# Antibody variants against a Clostridium Se/S carrier-like protein

A helical histidine stood out at the binding site on the target, a putative Se/S carrier protein-like domain-containing protein from Clostridium, because both chains of the starting antibody Fv met it. Every structure and effect described here was predicted, and none was measured.

Target sequence: MKEYYIIIFKNTHDVINGEKFLKEKGVKVNVMPTPALITQSCGISIKIDSEYIDMVKKFVEQDQLVVKNIYRRNDRGYTQL

Starting Fv: VH: EVQLVQSGAEVKKPGSSVKVSCKASGGTSDPYEVSWVRQAPGQGLEWMGGIIPVYDFINYAQKFQGRVTITADESTSTAYMELSSLRSEDTAVYYCARRVYTPDRDEISWGQGTLVTVSS VL: NFMLTQPHSVSESPGKTVTISCTRSSGSIGDDDVYWYQQRPGSAPTTVIYRNTNRPSGVPDRFSGSIDSSSNSASLTISGLKTEDEADYYCQSDDDERAAWVFGGGTKLTVL

Predicted structure:
């Protein structure tokens, strides 16, 4: 399977704000239901392709994007970053 | 500014269905959520389910799963709640509540309520 | 799953201050935003506090909301009580994990 990342947020406000911010920065995003395996998180999350992960990590480091966790999904399952 | 207008009161027989509408008169380009909340006579507020139309994200309270259907028509700014297999304990006032997500405000506006009476 | 517990009723005299509690049974009260609604008899609810502490336009500043992590609760405080404040009050929290709303049982405020 093609590797992708899922951005986990605290609440719906953060998802909506994150989507708007990432789209403004040219990141292709898809809002999706949070996978059932990922608990204690908002019921919706943002999927991004692997090409954007380094940009997103920088936004988080610079406090431009507020996230709870980020997961990598590949053939071995989910790995929290 | 959002004002919510719900469809009128209905009297229904047991076993039938009811569909209540909730139309927002003030438009918005921001994402929003519509929740449906009911209140039986003399009782508190009970959440039934909600929808975020732009994401096609719908969730129902477990109690109503299988009997409730929530939809939205974004072109008319109208949300709908349909409750099937009605029984006397479904007699209640049904409210819609709408939250518009903006960076600095997300207060919840309420519709006027729709009385649904289920009687034999 | 969590529950929100409110006192069944509270009363206080005009001009005084009342606090209505909303205690969360599991998880942290700070994990999810809390809203407060006022419902007068025969009327739809109206929002008096959103996202823990904020007042909608038109709500008097004598209404205030707060969060107390140590008691795992939210509170609605109404100062300078007026007879028009006599109503039912509900707290509500988003359960963001389950994409659901959780209501407290409601508190009847009597102004005597």
């Amino acid at each position: 399977m093609k590797e992708y990342y899922i951005i986990i947020f605290k609440n719906t406000h953060d998802v909506i704000n994150g989507e708007k911010f990432l789209k403004e920065k040219g990141v292709k995003v898809n809002v999706m239901p949070t996978p059932a395996l990922i608990t204690q998180s908002c019921g919706i999350s943002i999927k991004i392709d692997s090409e954007y992960i380094d940009m997103v990590k920088k936004f988080v480091e610079q406090d431009q994007l507020v996230v709870k966790n980020i997961y990598r999904r590949n053939d071995r399952g989910y790995t929290q970053l | 500014e959002v004002q919510l207008v719900q469809s009128g009161a209905e009297v229904k027989k047991p076993g039938s269905s009811v569909k209540v509408s909730c139309k927002a008169s003030g438009g918005t380009s921001d994402p929003y959520e519509v929740s449906w909340v009911r209140q039986a006579p003399g009782q508190g507020l009970e959440w039934m389910g909600g929808i975020i139309p732009v994401y096609d994200f719908i969730n129902y309270a477990q109690k109503f799963q299988g009997r409730v259907t929530i939809t939205a028509d974004e072109s008319t700014s109208t949300a709908y709640m349909e409750l099937s297999s009605l029984r006397s304990e479904d007699t209640a006032v049904y409210y819609c509540a709408r939250r518009v997500y903006t960076p600095d405000r997300d207060e919840i506006s309420w519709g006027q309520g729709t009385l649904v009476t289920v009687s034999s | 799953n969590f529950m929100l517990t409110q006192p069944h009723s509270v009363s206080e005299s005009p001009g005084k201050t009342v606090t209505i509690s909303c205690t969360r049974s599991s998880g942290s009260i700070g994990d999810d935003d809390v809203y407060w609604y006022q419902q007068r008899p025969g009327s739809a609810p109206t929002t008096v506090i959103y996202r823990n502490t904020n007042r909608p336009s038109g709500v008097p500043d004598r209404f205030s909301g707060s969060i107390d992590s140590s008691s795992n609760s939210a509170s609605l405080t109404i100062s300078g009580l007026k007879t028009e404040d006599e109503a039912d009050y509900y707290c509500q929290s988003d359960d963001d994990e389950r994409a659901a709303w959780v209501f407290g049982g409601g508190t009847k405020l009597t102004v005597l």

The prefixes H: and L: mark the binder's heavy and light chains, and target residues have no prefix. Numbering runs sequentially along each chain.

At the start, that histidine, His13, met H:Tyr101, H:Asp106 and L:Arg51. CDR-H2 lay against Ile16, Glu19, Val31, Pro33 and Ile44, while CDR-L3 reached the loop residues Asn11, Gln40 and Gly43. Each variant was compared with the baseline, the best design up to that point.

## 1. L:Ala99Asp

L:Ala99Asp, in CDR-L3, was predicted to be beneficial and entered the baseline. Alanine had made no lasting contact, whereas aspartate rested against Cys42 and hydrogen-bonded to the Gly43 backbone, probably a good match for its carboxylate. Meanwhile, L:Asp96 lost its backbone bond to Gly43, and L:Arg51 replaced H:Asp106 as the hydrogen-bond partner of His13.

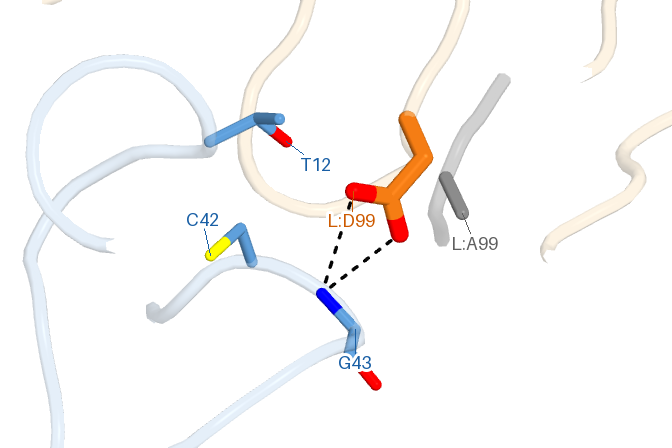
L:Ala99Asp beside Thr12, Cys42 and Gly43, with the old side chain gray, the new one orange and target residues blue. Here and below, any dashes link polar atoms that lie close in one sampled model; the text goes by what most predictions agree on, which may be fewer bonds.

## 2. H:Phe57Ile

With H:Phe57Ile, the Fv was expected to be a far weaker binder. In the baseline, this CDR-H2 phenylalanine lay against Gly43 and Ile44, but the variant could not be placed reliably on the target. Glycine leaves its backbone exposed, and a flat ring may cover it better than a branched side chain.

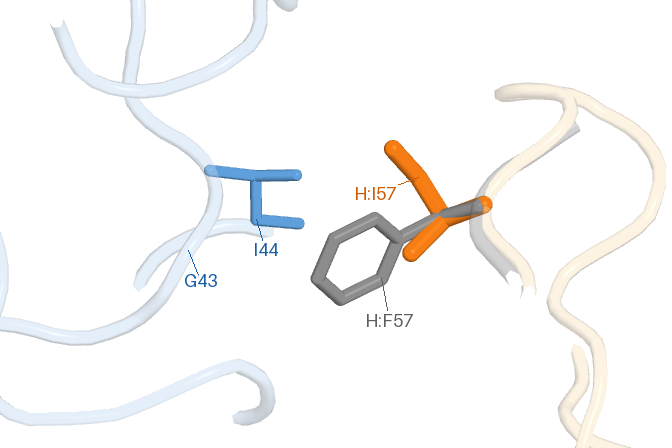
H:Phe57Ile with Gly43 and Ile44.

## 3. L:Asp99Phe

The swap L:Asp99Phe was predicted to be deleterious. Phenylalanine gave up the Cys42 contact and the Gly43 hydrogen bond without finding a stable partner. H:Asp106 regained His13 as L:Arg51 lost its bond there, but the missing polar link to the target's loop seemed the likelier cause.

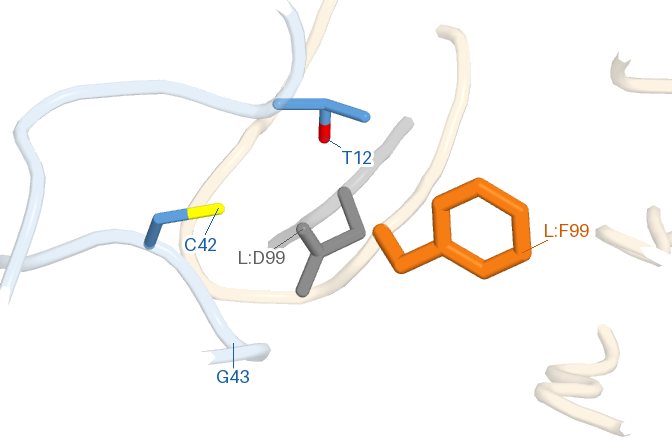
L:Asp99Phe near Thr12, Cys42 and Gly43.

## 4. H:Phe57Thr

A much weaker binder was expected from H:Phe57Thr. No trustworthy binding geometry emerged, so new contacts could not be read. Small, polar threonine presumably could not replace the ring over Gly43 and Ile44.

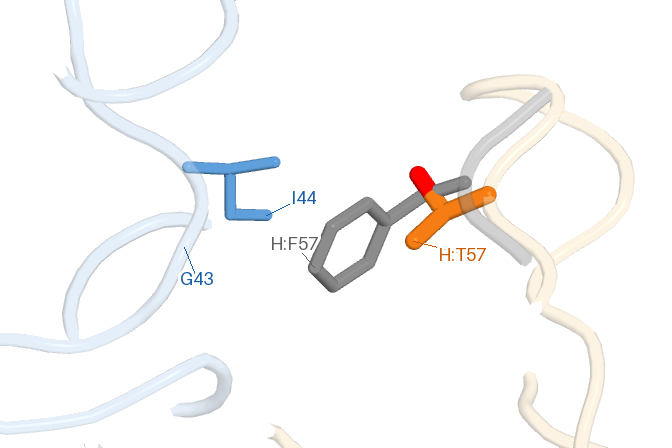
H:Phe57Thr beside Gly43 and Ile44.

## 5. H:Phe57Tyr

H:Phe57Tyr was predicted to be deleterious. Tyrosine still covered Gly43 and Ile44, and it added a Thr12 contact and a hydrogen bond to the Gly43 backbone. Those gains may have been outweighed by the cost of burying a hydroxyl, or by the accompanying loss of the bond between L:Arg51 and His13.

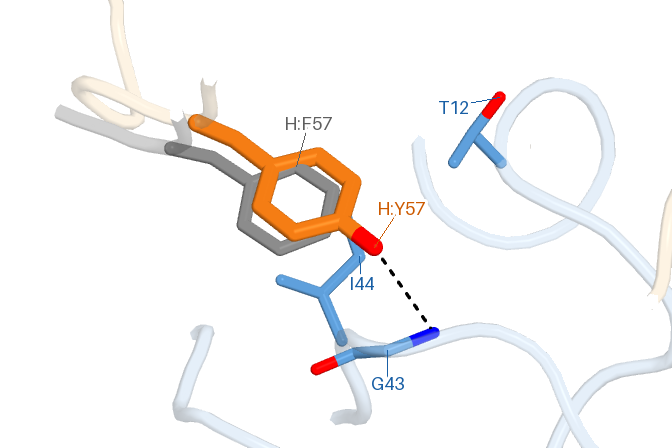
H:Phe57Tyr among Thr12, Gly43 and Ile44.

## 6. H:Phe57Leu

The prediction for H:Phe57Leu was strongly deleterious. Leucine left Gly43 and only grazed Ile44, while H:Tyr55 stopped packing against Glu19 and L:Asp99 against Cys42. Hydrophobicity alone appeared insufficient here without the ring's size and flatness.

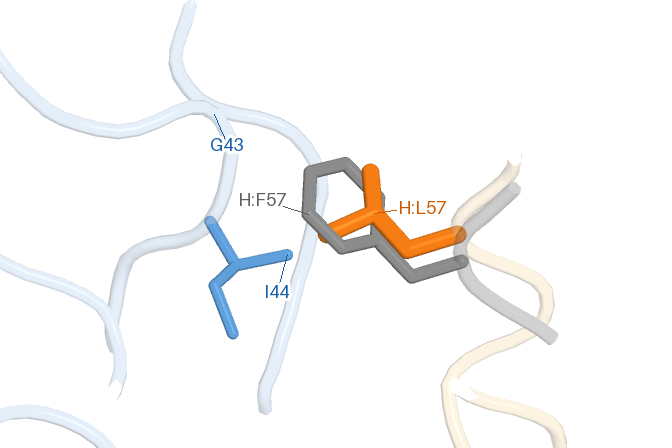
H:Phe57Leu next to Gly43 and Ile44.

## 7. H:Thr102Ile

In CDR-H3, H:Thr102Ile was predicted to be neutral and was not kept. Threonine had merely brushed His13 and Asn17, and isoleucine made no persistent contact, so there was probably little to lose. H:Asp106 gained a hydrogen bond to His13 without evident benefit.

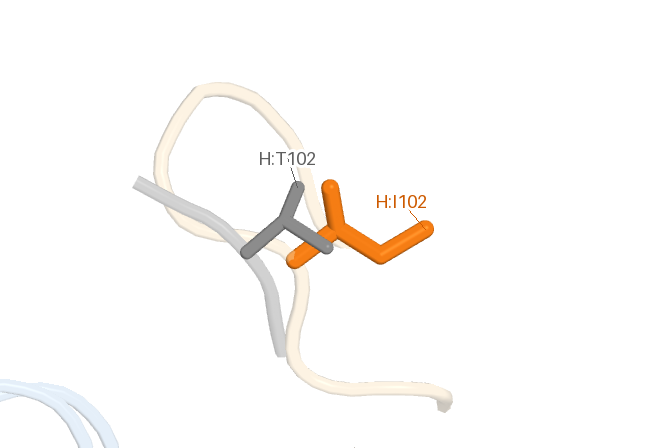
H:Thr102Ile, with no target residue near enough to draw.

## 8. L:Glu97Tyr

The L:Glu97Tyr variant was expected to be a weaker binder. Old and new side chains both leaned on Gln40, so the contacts did not explain the decline at this CDR-L3 position.

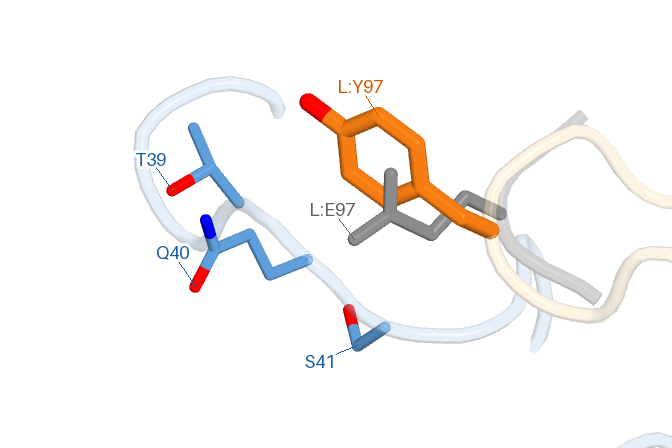
L:Glu97Tyr alongside Thr39, Gln40 and Ser41.

## 9. L:Glu97Thr

A neutral effect was predicted for L:Glu97Thr, and the baseline kept glutamate. Threonine preserved the contact with Gln40. Negative charge therefore seemed dispensable, which suggested that tyrosine's drawback had been its bulk or shape.

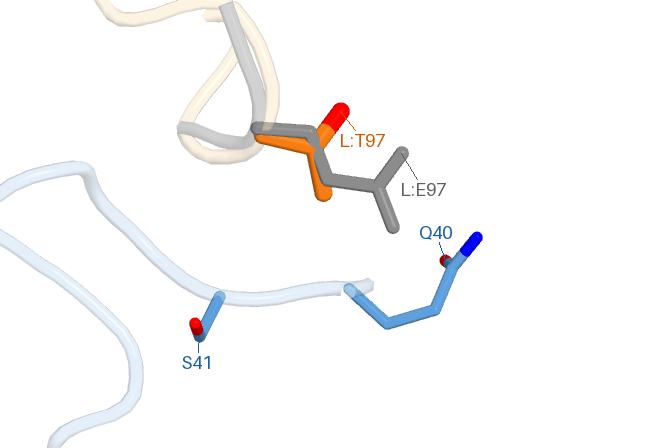
L:Glu97Thr with Gln40 and Ser41.

## 10. H:Tyr55Ile

H:Tyr55Ile was predicted to be severely deleterious. This CDR-H2 tyrosine had nestled among Ile16, Glu19, Val31 and Ile44 and hydrogen-bonded to Glu19, whereas the variant had no dependable placement. Isoleucine lacks the hydroxyl and was probably too short to span this patch between helix and strands.

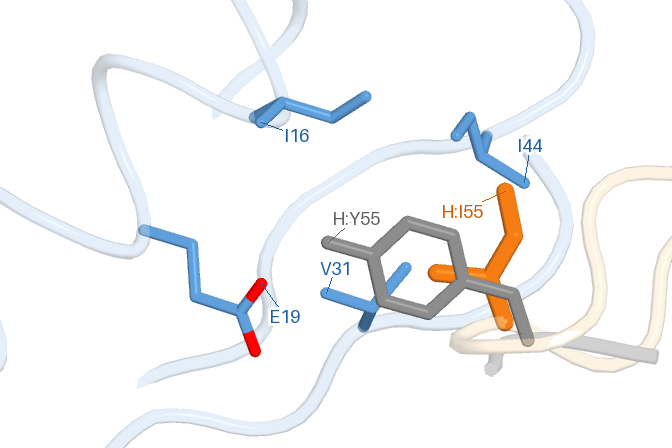
H:Tyr55Ile laid onto the earlier design's pose, with Ile16, Glu19, Val31 and Ile44.

## 11. L:Asp33Tyr

A stronger binder was expected from L:Asp33Tyr, which joined L:Ala99Asp in the baseline. The CDR-L1 aspartate had no regular partner on the target, but tyrosine reached His13, plausibly offering its ring a broad aromatic surface. His13 also gained hydrogen bonds from L:Tyr35 and H:Asp106 and lost the one from L:Arg51, so part of the benefit may have been indirect.

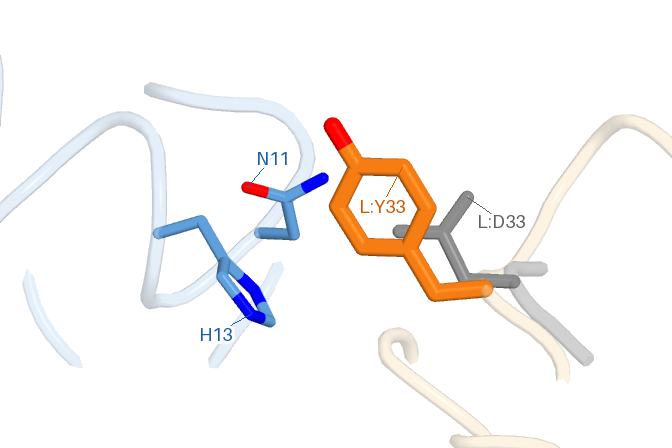
L:Asp33Tyr near Asn11 and His13.

## 12. H:Pro31Phe

H:Pro31Phe, in CDR-H1, was predicted to be deleterious. Phenylalanine retained proline's contact with Ile16 and extended to Lys20, so lost contacts were not the explanation. Proline's rigidity may have helped to shape the loop.

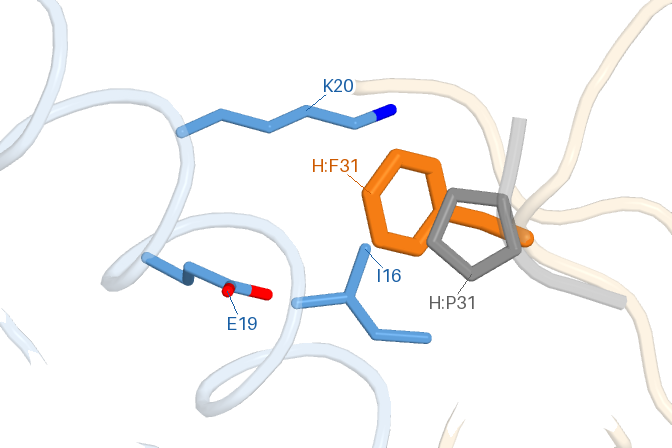
H:Pro31Phe beside Ile16, Glu19 and Lys20.

## 13. H:Arg99Asn

The Fv carrying H:Arg99Asn was expected to be a far weaker binder. Arginine had only skimmed His13 and asparagine held no steady contact, a difference too small to explain the drop. The arginine may instead have supported the conformation of CDR-H3 from its base.

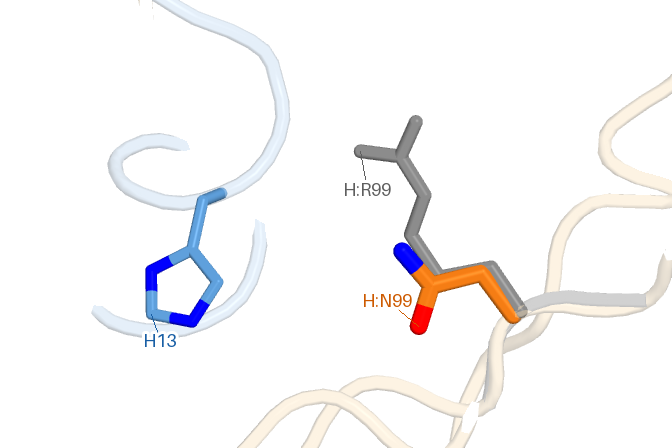
H:Arg99Asn with His13.

## 14. H:Thr102Lys

H:Thr102Lys was predicted to be beneficial and was carried forward. Neither residue consistently touched the target, although L:Arg51 now settled against His13. Since isoleucine had been neutral in an earlier baseline, an indirect effect of lysine's charge or length was possible, but the contacts left the cause open.

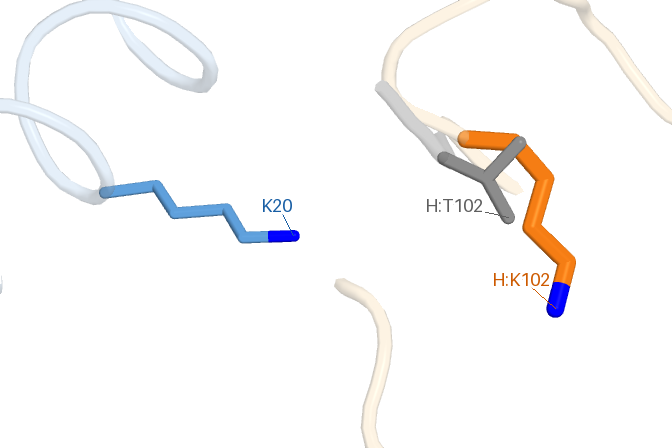
H:Thr102Lys with the target's Lys20.

## 15. H:Tyr101Arg

A strongly deleterious effect was predicted for H:Tyr101Arg. The CDR-H3 tyrosine had covered Thr12, His13 and Ile16, whereas arginine kept only His13, which also lost its links to H:Asp106 and L:Tyr33. New contacts elsewhere with Lys10, Thr12 and Cys42 did not compensate. A flexible, charged side chain probably suited this partly nonpolar helix face less well than a ring.

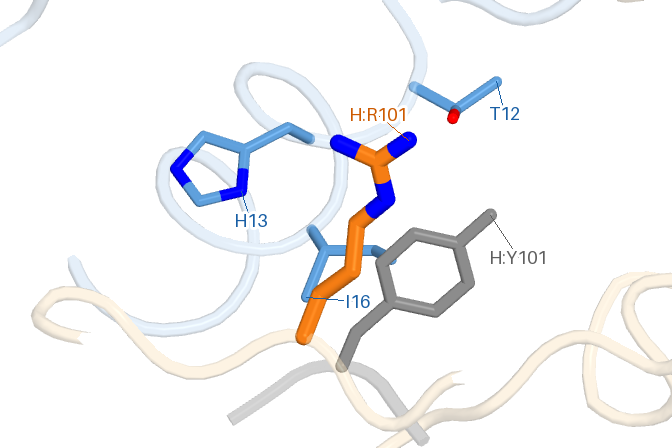
H:Tyr101Arg against Thr12, His13 and Ile16.

## 16. L:Asp96Glu

L:Asp96Glu was predicted to be neutral, leaving the baseline unchanged. The longer CDR-L3 side chain kept Asn11, reached Cys42 and hydrogen-bonded to the backbone and side chain of Thr12. Those bonds may only have repaid the cost of ordering glutamate and stripping away its water.

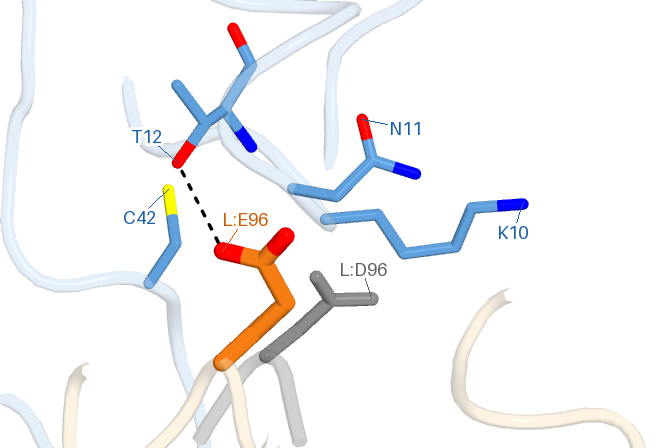
L:Asp96Glu among Lys10, Asn11, Thr12 and Cys42.

## 17. L:Asp96Ser

The L:Asp96Ser variant was expected to bind about as well as the baseline and was not adopted. Serine sat against Asn11 as aspartate had, suggesting that this contact needed no charge.

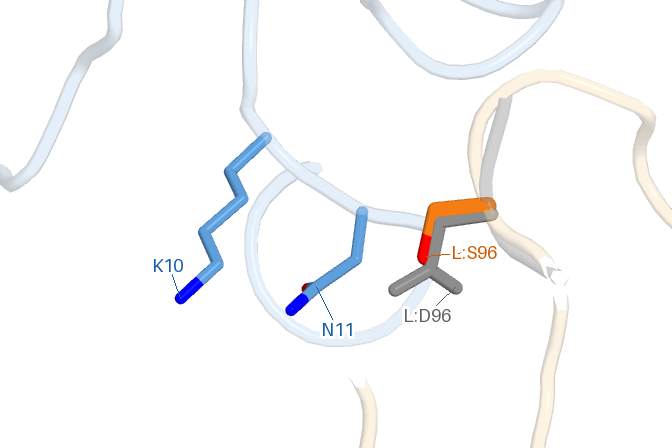
L:Asp96Ser next to Lys10 and Asn11.

## 18. L:Asp99Phe

Repeated on the newer baseline, L:Asp99Phe was again predicted to be deleterious. The hydrogen bond to the Gly43 backbone disappeared, and the ring found no lasting contact. L:Asp96 picked up Cys42 and hydrogen bonds to Thr12, which apparently did not make up for the loss.

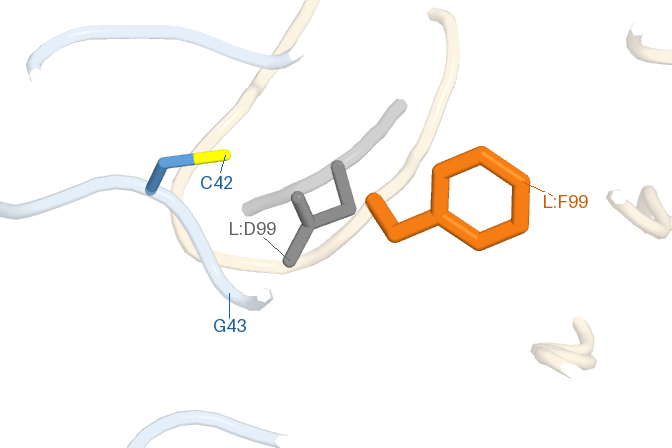
L:Asp99Phe beside Cys42 and Gly43.

## The final design

The best design combined L:Ala99Asp, L:Asp33Tyr and H:Thr102Lys. It was expected to be a far stronger binder than the start, and its interface was modelled with confidence.

Final Fv: VH: EVQLVQSGAEVKKPGSSVKVSCKASGGTSDPYEVSWVRQAPGQGLEWMGGIIPVYDFINYAQKFQGRVTITADESTSTAYMELSSLRSEDTAVYYCARRVYKPDRDEISWGQGTLVTVSS VL: NFMLTQPHSVSESPGKTVTISCTRSSGSIGDDYVYWYQQRPGSAPTTVIYRNTNRPSGVPDRFSGSIDSSSNSASLTISGLKTEDEADYYCQSDDDERDAWVFGGGTKLTVL

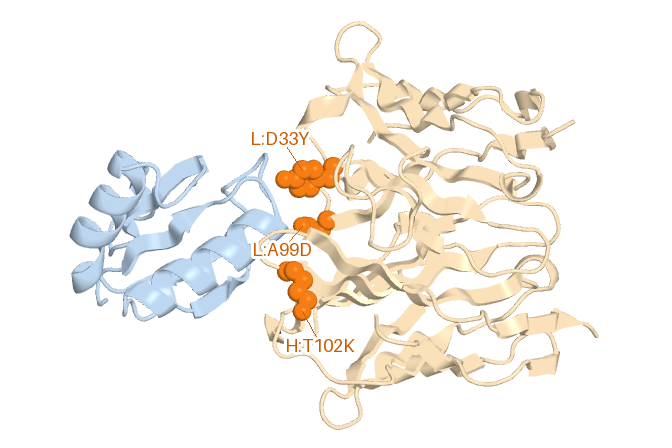
The final complex, with the target pale blue, the binder pale orange and side chains that differ from the start as orange spheres.

## What the predictions favored

Aromatic side chains carried much of the predicted interface: H:Tyr55 among Ile16, Glu19, Val31 and Ile44, H:Phe57 over Gly43 and Ile44, and H:Tyr101 across Thr12, His13 and Ile16. In the light chain, the predictions favored L:Tyr33 against His13 and the small, polar L:Asp99 bonded to the Gly43 backbone. They also preferred H:Pro31 beside Ile16, and H:Arg99 and H:Lys102 despite little or no direct contact.

L:Asp96 tolerated glutamate or serine, and L:Glu97 tolerated threonine. The predictions argued against nonaromatic replacements for the heavy chain's contact rings, a hydroxyl on H:Phe57, asparagine in place of H:Arg99, and bulky rings in place of H:Pro31, L:Glu97 or L:Asp99. Extra contacts alone did not ensure a stronger predicted binder.